# Designing a minibinder against aspartate transaminase

This site poses a problem of mixed chemistry: a binder has to cover exposed aliphatic, aromatic and sulfur-containing side chains while accommodating the arginines, histidines and asparagines among them. The target is a eukaryotic aspartate transaminase, possibly a single domain of it, and the binder is a helical protein of 93 residues. Every structure and every effect on binding described here is computed, not measured.

Target sequence: MAGRILECRKILFNKLKELGTPGTWNHVVDQKGMFGFTGLNAKQVEFLAKKYHIYLLNSGRINICGITSHNVEYVAKAIYDAVTSVTD

Starting binder: SIRRKRFIRRSQQLIDQLVEEMIENGLDVDLKKYKQEAPKLKQAIKENADNKGVVSVILSVVLTLFVPEESLEGHIDVAFRLIDMIDELLDNN

Mutations always belong to the binder. Each round starts from the best design so far, and its mutations carry forward only if it ranks higher.

## Round 1

What does S56Y/I76V do to the starting design?

It is predicted to be very damaging. In helix 3, binder Ser56 hydrogen-bonds to target Asn71; tyrosine spreads onto target Thr68 and His70 but forfeits that bond. In helix 4, the shorter Val76 no longer reaches target Ile5. Either loss could contribute.

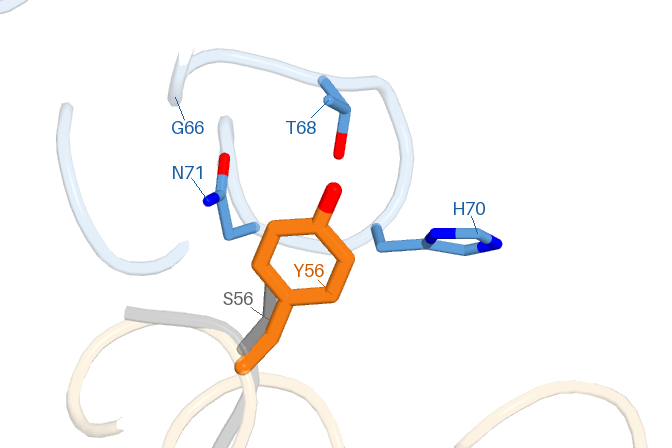
S56Y beside target Thr68, His70 and Asn71, with the old side chain gray, the new one orange and target residues blue. The close-ups each come from a single predicted structure, whose polar contacts are dashed; the text goes by what most predictions agree on, which may be fewer bonds.

## Round 2

How does T64V/F80V fare?

It ranks far lower. Binder Phe80, in helix 4, lies against target Arg4, Ile5 and Cys65, whereas valine meets only target Met1. Binder Val64 keeps target Leu57 and adds Asn63. Losing the broad ring is a plausible cause, though the mutations are not separated.

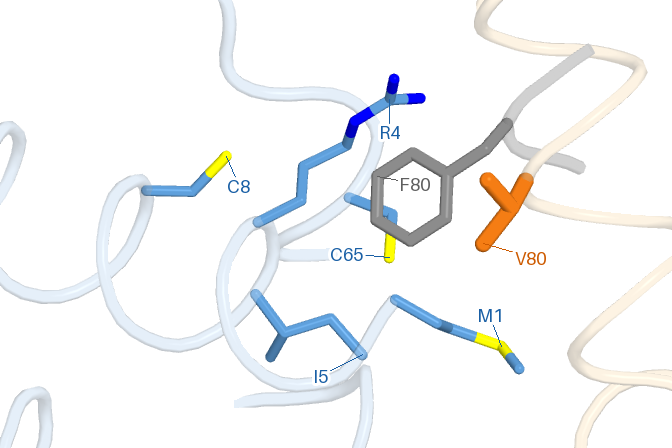
F80V with target Met1, Arg4, Ile5 and Cys65.

## Round 3

What comes of N48R/S60N?

The pair is predicted to be harmless but brings no gain. Binder Asn48 only grazes target His53, and arginine finds no lasting partner. Binder Asn60 sits more fully on target Gly66 than serine does, without moving the ranking.

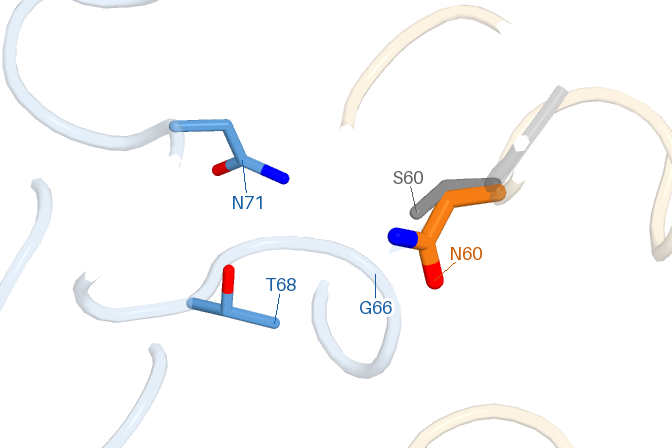
S60N near target Gly66, Thr68 and Asn71.

## Round 4

Where does E69Q/F80L place the design?

It comes out behind in the prediction. The binder's loop residue Gln69 still touches target Phe35 and Leu57, but the neutral amide gives up glutamate's salt bridge to target Arg61. Binder Leu80 exchanges the ring's partners for target Met1, so charge pairing and nonpolar contact suffer together.

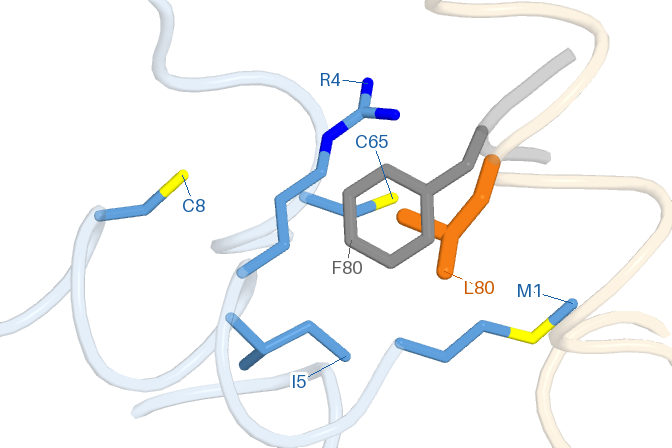
F80L among target Met1, Arg4, Ile5 and Cys65.

## Round 5

What happens with S56G/F80W?

The design underperforms badly in silico. Binder Gly56 has no hydroxyl to bond with target Asn71 and may also loosen helix 3. Binder Trp80 retains target Arg4, Ile5 and Cys65, but binder Ile76 loses Ile5, suggesting that the larger ring disturbs its neighbor.

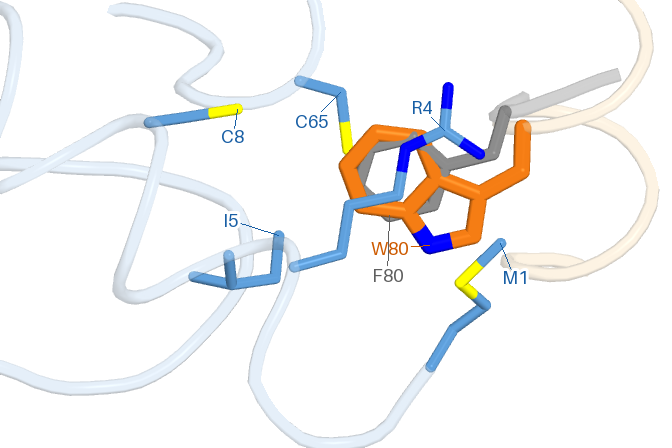
F80W with target Arg4, Ile5, Cys8 and Cys65.

## Round 6

How does V54A/D87N compare?

It ranks higher and becomes the best design so far. Binder Ala54, in helix 3, still meets target Tyr74 with less bulk. In helix 4, Asn87 keeps target His70 and leaves Thr68. No new contact explains the gain; alanine's preference for helices or the removal of a negative charge might.

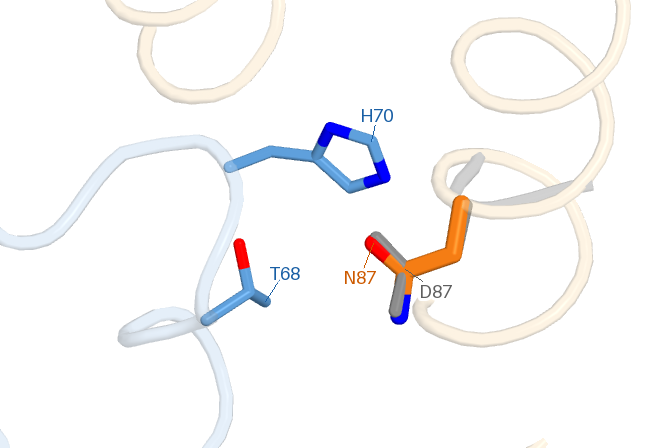
D87N beside target Thr68 and His70.

## Round 7

What is the effect of I58H/S60H?

It is predicted to be very harmful. In helix 3, His58 touches target His53 as isoleucine does, and His60 settles on target Gly66, which serine only brushes. A polar ring may be a poor substitute at 58, or too bulky at 60, where the smaller asparagine is tolerated.

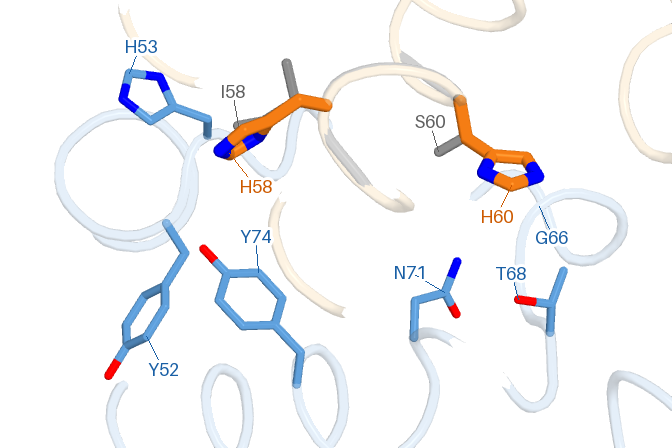
I58H/S60H with target His53, Gly66, Asn71 and Tyr74.

## Round 8

How does the design respond to A54Y/E73K?

It ranks lower. Binder Tyr54 keeps target Tyr74 and adds a hydrogen bond to target His53. In the binder's loop, Lys73 keeps target Met34 and Phe35 but brings positive charge near target Arg61. Repulsion there, or bulk at 54, may outweigh the added contacts.

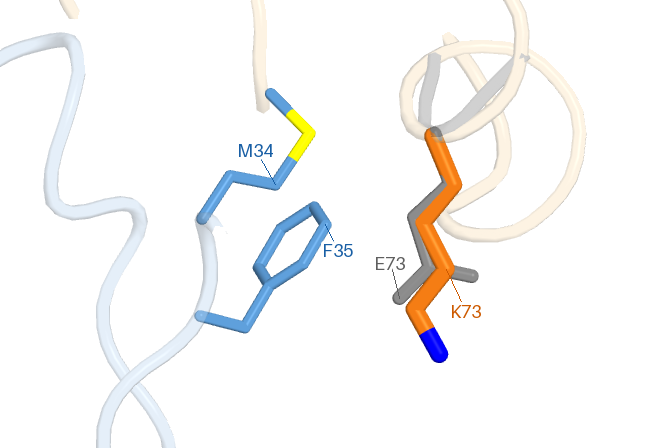
E73K next to target Met34 and Phe35.

## Round 9

What does D77E/F80L bring?

This pair underperforms in silico. Binder Glu77 preserves aspartate's charge and its contact with target Met1. Binder Leu80 reaches target Met1 and Arg4 but misses Ile5 and Cys65, which makes it the likelier cause.

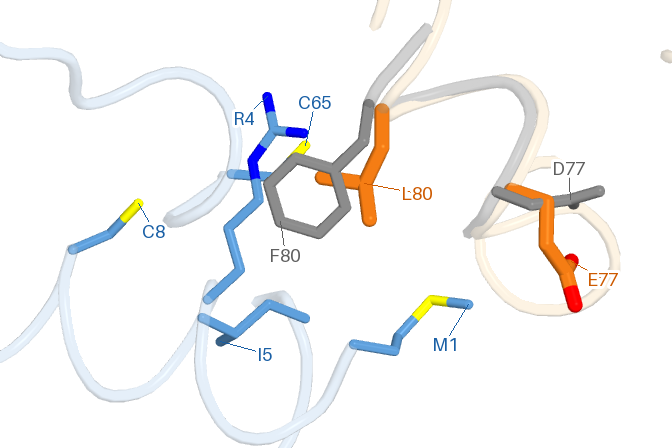
D77E/F80L with target Met1, Arg4, Ile5 and Cys65.

## Round 10

Where does T64K/I83L land?

It comes out far behind in the prediction. Binder Lys64, in helix 3, leaves target Leu57 and hydrogen-bonds to the backbone of target Tyr55. Binder Leu83, in helix 4, keeps target Cys65 and adds Gly66. A charge beside nonpolar side chains may be costly, although leucine's different shape could matter too.

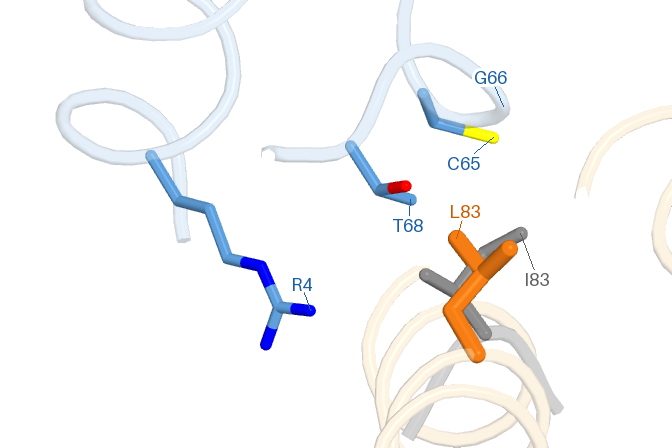
I83L near target Arg4, Cys65 and Gly66.

## Round 11

What follows from N48E/V61L?

The ranking stays about level. Binder Glu48 gains a hydrogen bond to target His53 while binder Ala44 loses touch with that histidine, perhaps an even trade. Binder Leu61 rests on target Tyr55, as valine does.

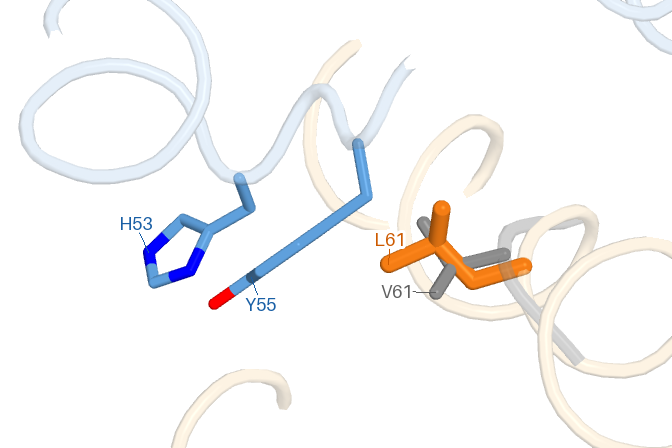
V61L beside target His53 and Tyr55.

## Round 12

How does N51T/F80L perform?

It is predicted to be harmful. The binder's loop residue Thr51 makes fuller contact with target Tyr74 than asparagine does, but binder Leu80 again misses target Ile5 and Cys65. Gains elsewhere apparently cannot make up for the ring.

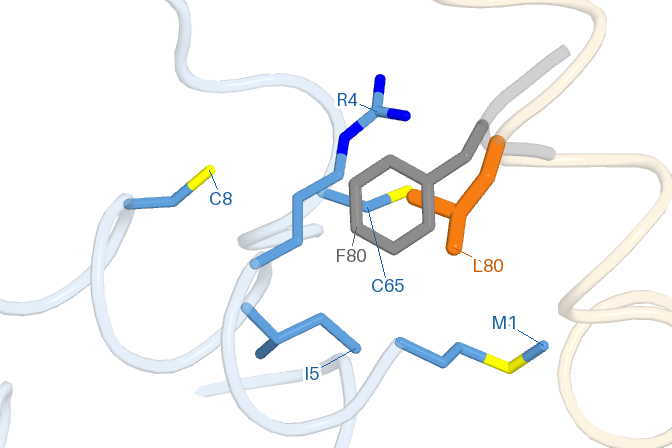
F80L with target Arg4, Ile5, Cys8 and Cys65.

## Round 13

What does the prediction make of A44I/E73Y?

The pair is predicted to be tolerated, with no advantage. Binder Ile44, in helix 2, keeps alanine's contact with target His53. Binder Tyr73 only skims target Met34 and Phe35, suggesting that glutamate's closer contact with them is dispensable.

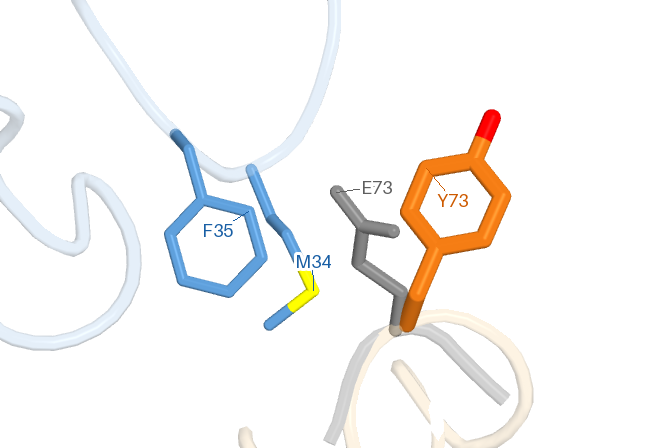
E73Y near target Met34 and Phe35.

## Round 14

What happens with V61G/I76E?

It comes out ahead in the prediction and becomes the best design so far. Binder Gly61 nearly loses target Tyr55, but binder Leu41 and Leu65 now meet that ring, and binder Thr64 adds target Leu56. Removing valine may let these neighbors settle closer.

Binder Glu76 loses target Met1 yet keeps Ile5 and Met34, presumably through the nonpolar stem of its side chain. Neither mutation can be credited alone.

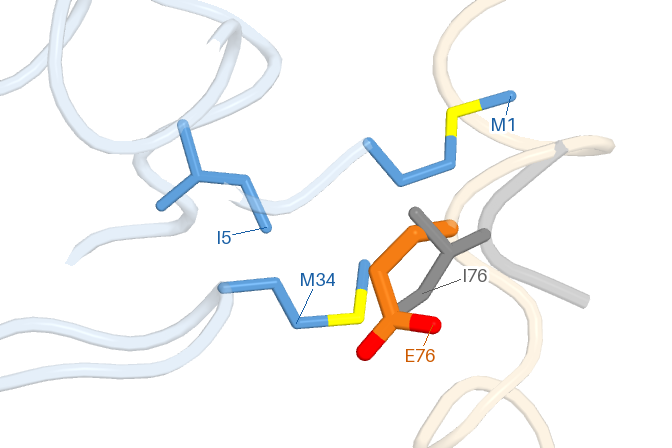
I76E with target Met1, Ile5 and Met34.

## Round 15

How does I2L/Q12E fare?

It ranks about the same. Both positions lie in the binder's first helix and make no sustained contact with the target before or after, which fits the unchanged result.

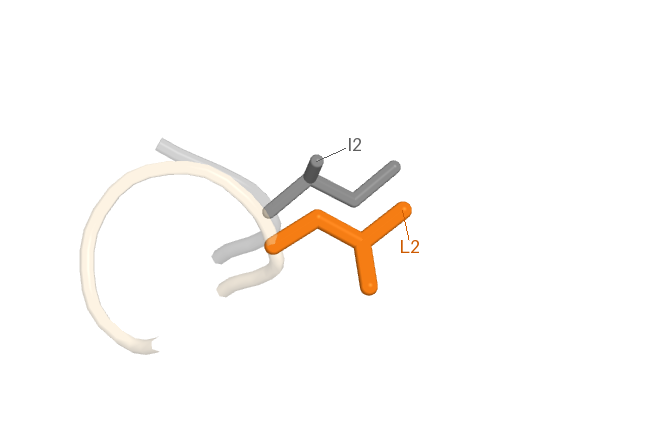
I2L, with no target residue near enough to draw.

## Round 16

What is the result of E69R/E73F?

It is predicted to be harmless, though no better. Binder Arg69 still lies on target Phe35 and Leu57, but the salt bridge to target Arg61 gives way to neighboring positive charges. Binder Phe73 hardly reaches target Phe35. The bridge seems expendable, although a new hydrogen bond from binder Thr64 to the backbone of target Tyr55 may compensate.

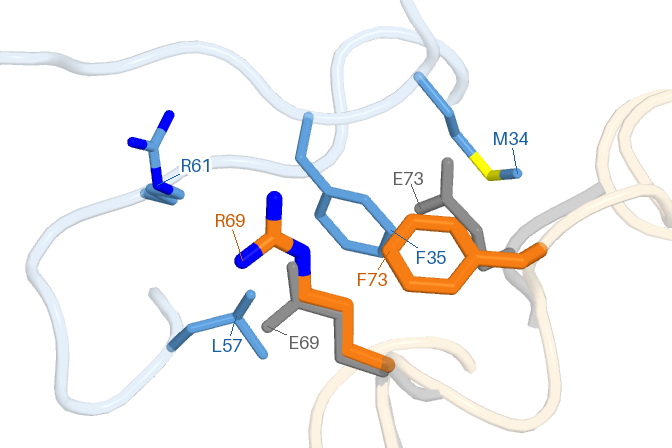
E69R/E73F among target Met34, Phe35, Leu57 and Arg61.

## Round 17

Where does L72V/E76Q leave the design?

It comes out level in the prediction. The shorter Val72, in the binder's loop, keeps target Phe35 but loses Met34, while binder Gln76 keeps Met34 but loses target Ile5. Binder Glu73 and Phe80 take up contact with Met34, possibly offsetting these losses.

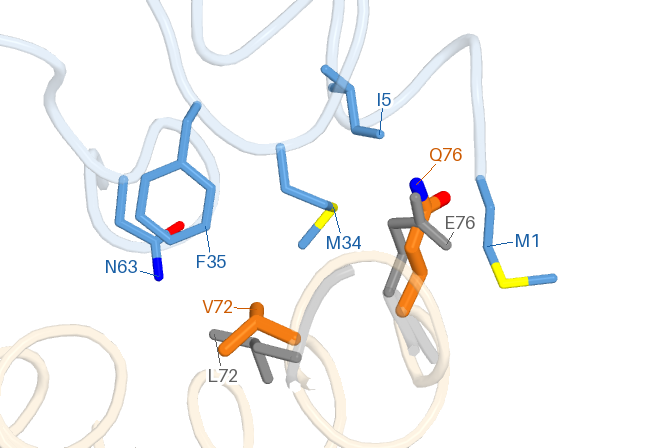
L72V/E76Q with target Ile5, Met34 and Phe35.

## Round 18

How does I58L/E69L compare?

It performs about equally in silico. Binder Leu58 preserves a nonpolar contact with target His53. Binder Leu69 keeps target Phe35 but gives up Leu57 and the Arg61 salt bridge, while binder Thr64 again bonds to the backbone of target Tyr55. An acid at 69 appears optional.

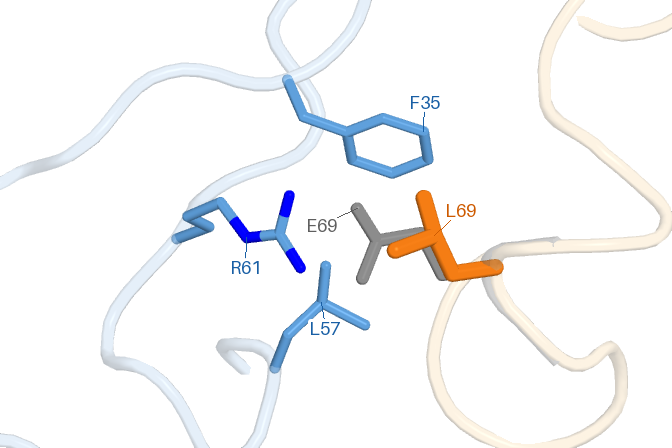
E69L beside target Phe35, Leu57 and Arg61.

## Round 19

What does E69L/F80L do?

It ranks far lower. Binder Leu69 loses the salt bridge but keeps target Phe35 and Leu57. Binder Leu80 abandons target Arg4, Ile5, Cys8 and Cys65 for Met1. Since E69L is tolerated alongside I58L, F80L is the probable cause.

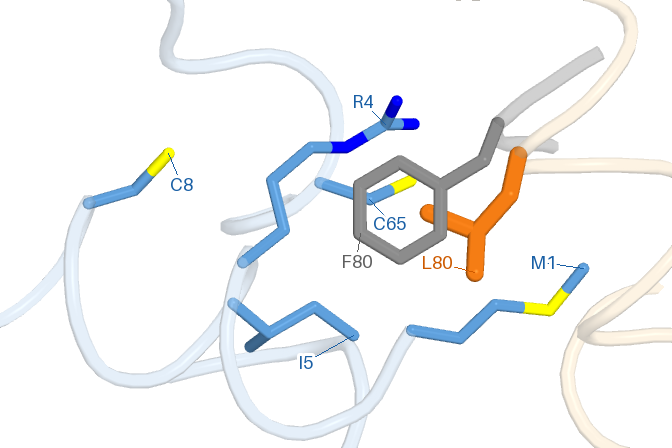
F80L among target Met1, Arg4, Ile5, Cys8 and Cys65.

## Which design ranks highest?

The design from round 14, carrying V54A/V61G/I76E/D87N, is the best overall. It ranks far higher than the start, and its interface is predicted with confidence.

Final binder: SIRRKRFIRRSQQLIDQLVEEMIENGLDVDLKKYKQEAPKLKQAIKENADNKGAVSVILSGVLTLFVPEESLEGHEDVAFRLIDMINELLDNN

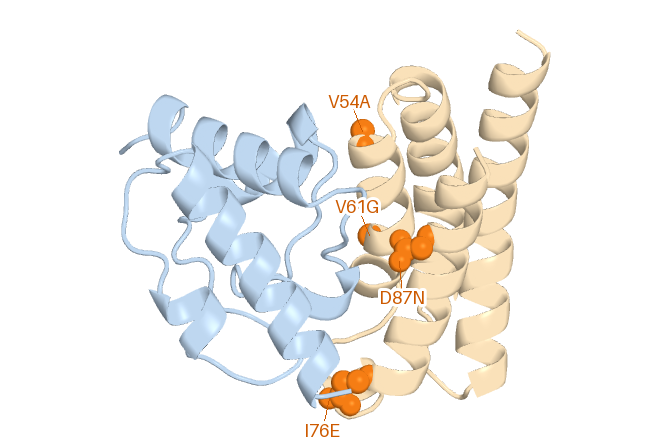
The whole final complex, with the target pale blue, the binder pale orange and side chains that differ from the start as orange spheres.

## What does this target want from a binder?

The predictions most consistently favor phenylalanine at binder position 80, against target Arg4, Ile5, Cys8 and Cys65. Every design with valine, leucine or tryptophan there ranks lower and also loses the contact between binder position 76 and target Ile5. Each carries a second mutation, but the pattern suggests a need for phenylalanine's particular size and shape. Further along helix 4, the favored design keeps Ile83 on target Cys65, Asp84 paired with target Arg4 and Asp91 bonded to target His70, though those acids are never varied.

In helix 3, the predictions favor keeping Ser56 for its hydrogen bond to target Asn71, an aliphatic residue at 58 against target His53, and Thr64 beside target Leu57. Small residues facing the target's tyrosines, binder Ala54 and Gly61, appear in the advantageous pairs, together with Asn87 and Glu76 respectively.

Binder positions 44, 48, 69 and 73 allow more variety, and the salt bridge to target Arg61 appears optional. Judging from paired mutations, the predictions argue against replacing binder Phe80 or Ser56, against histidines at 58 and 60, and against tyrosine at 54 or lysine at 64 or 73. They favor a good fit around the existing anchors over simply adding contacts.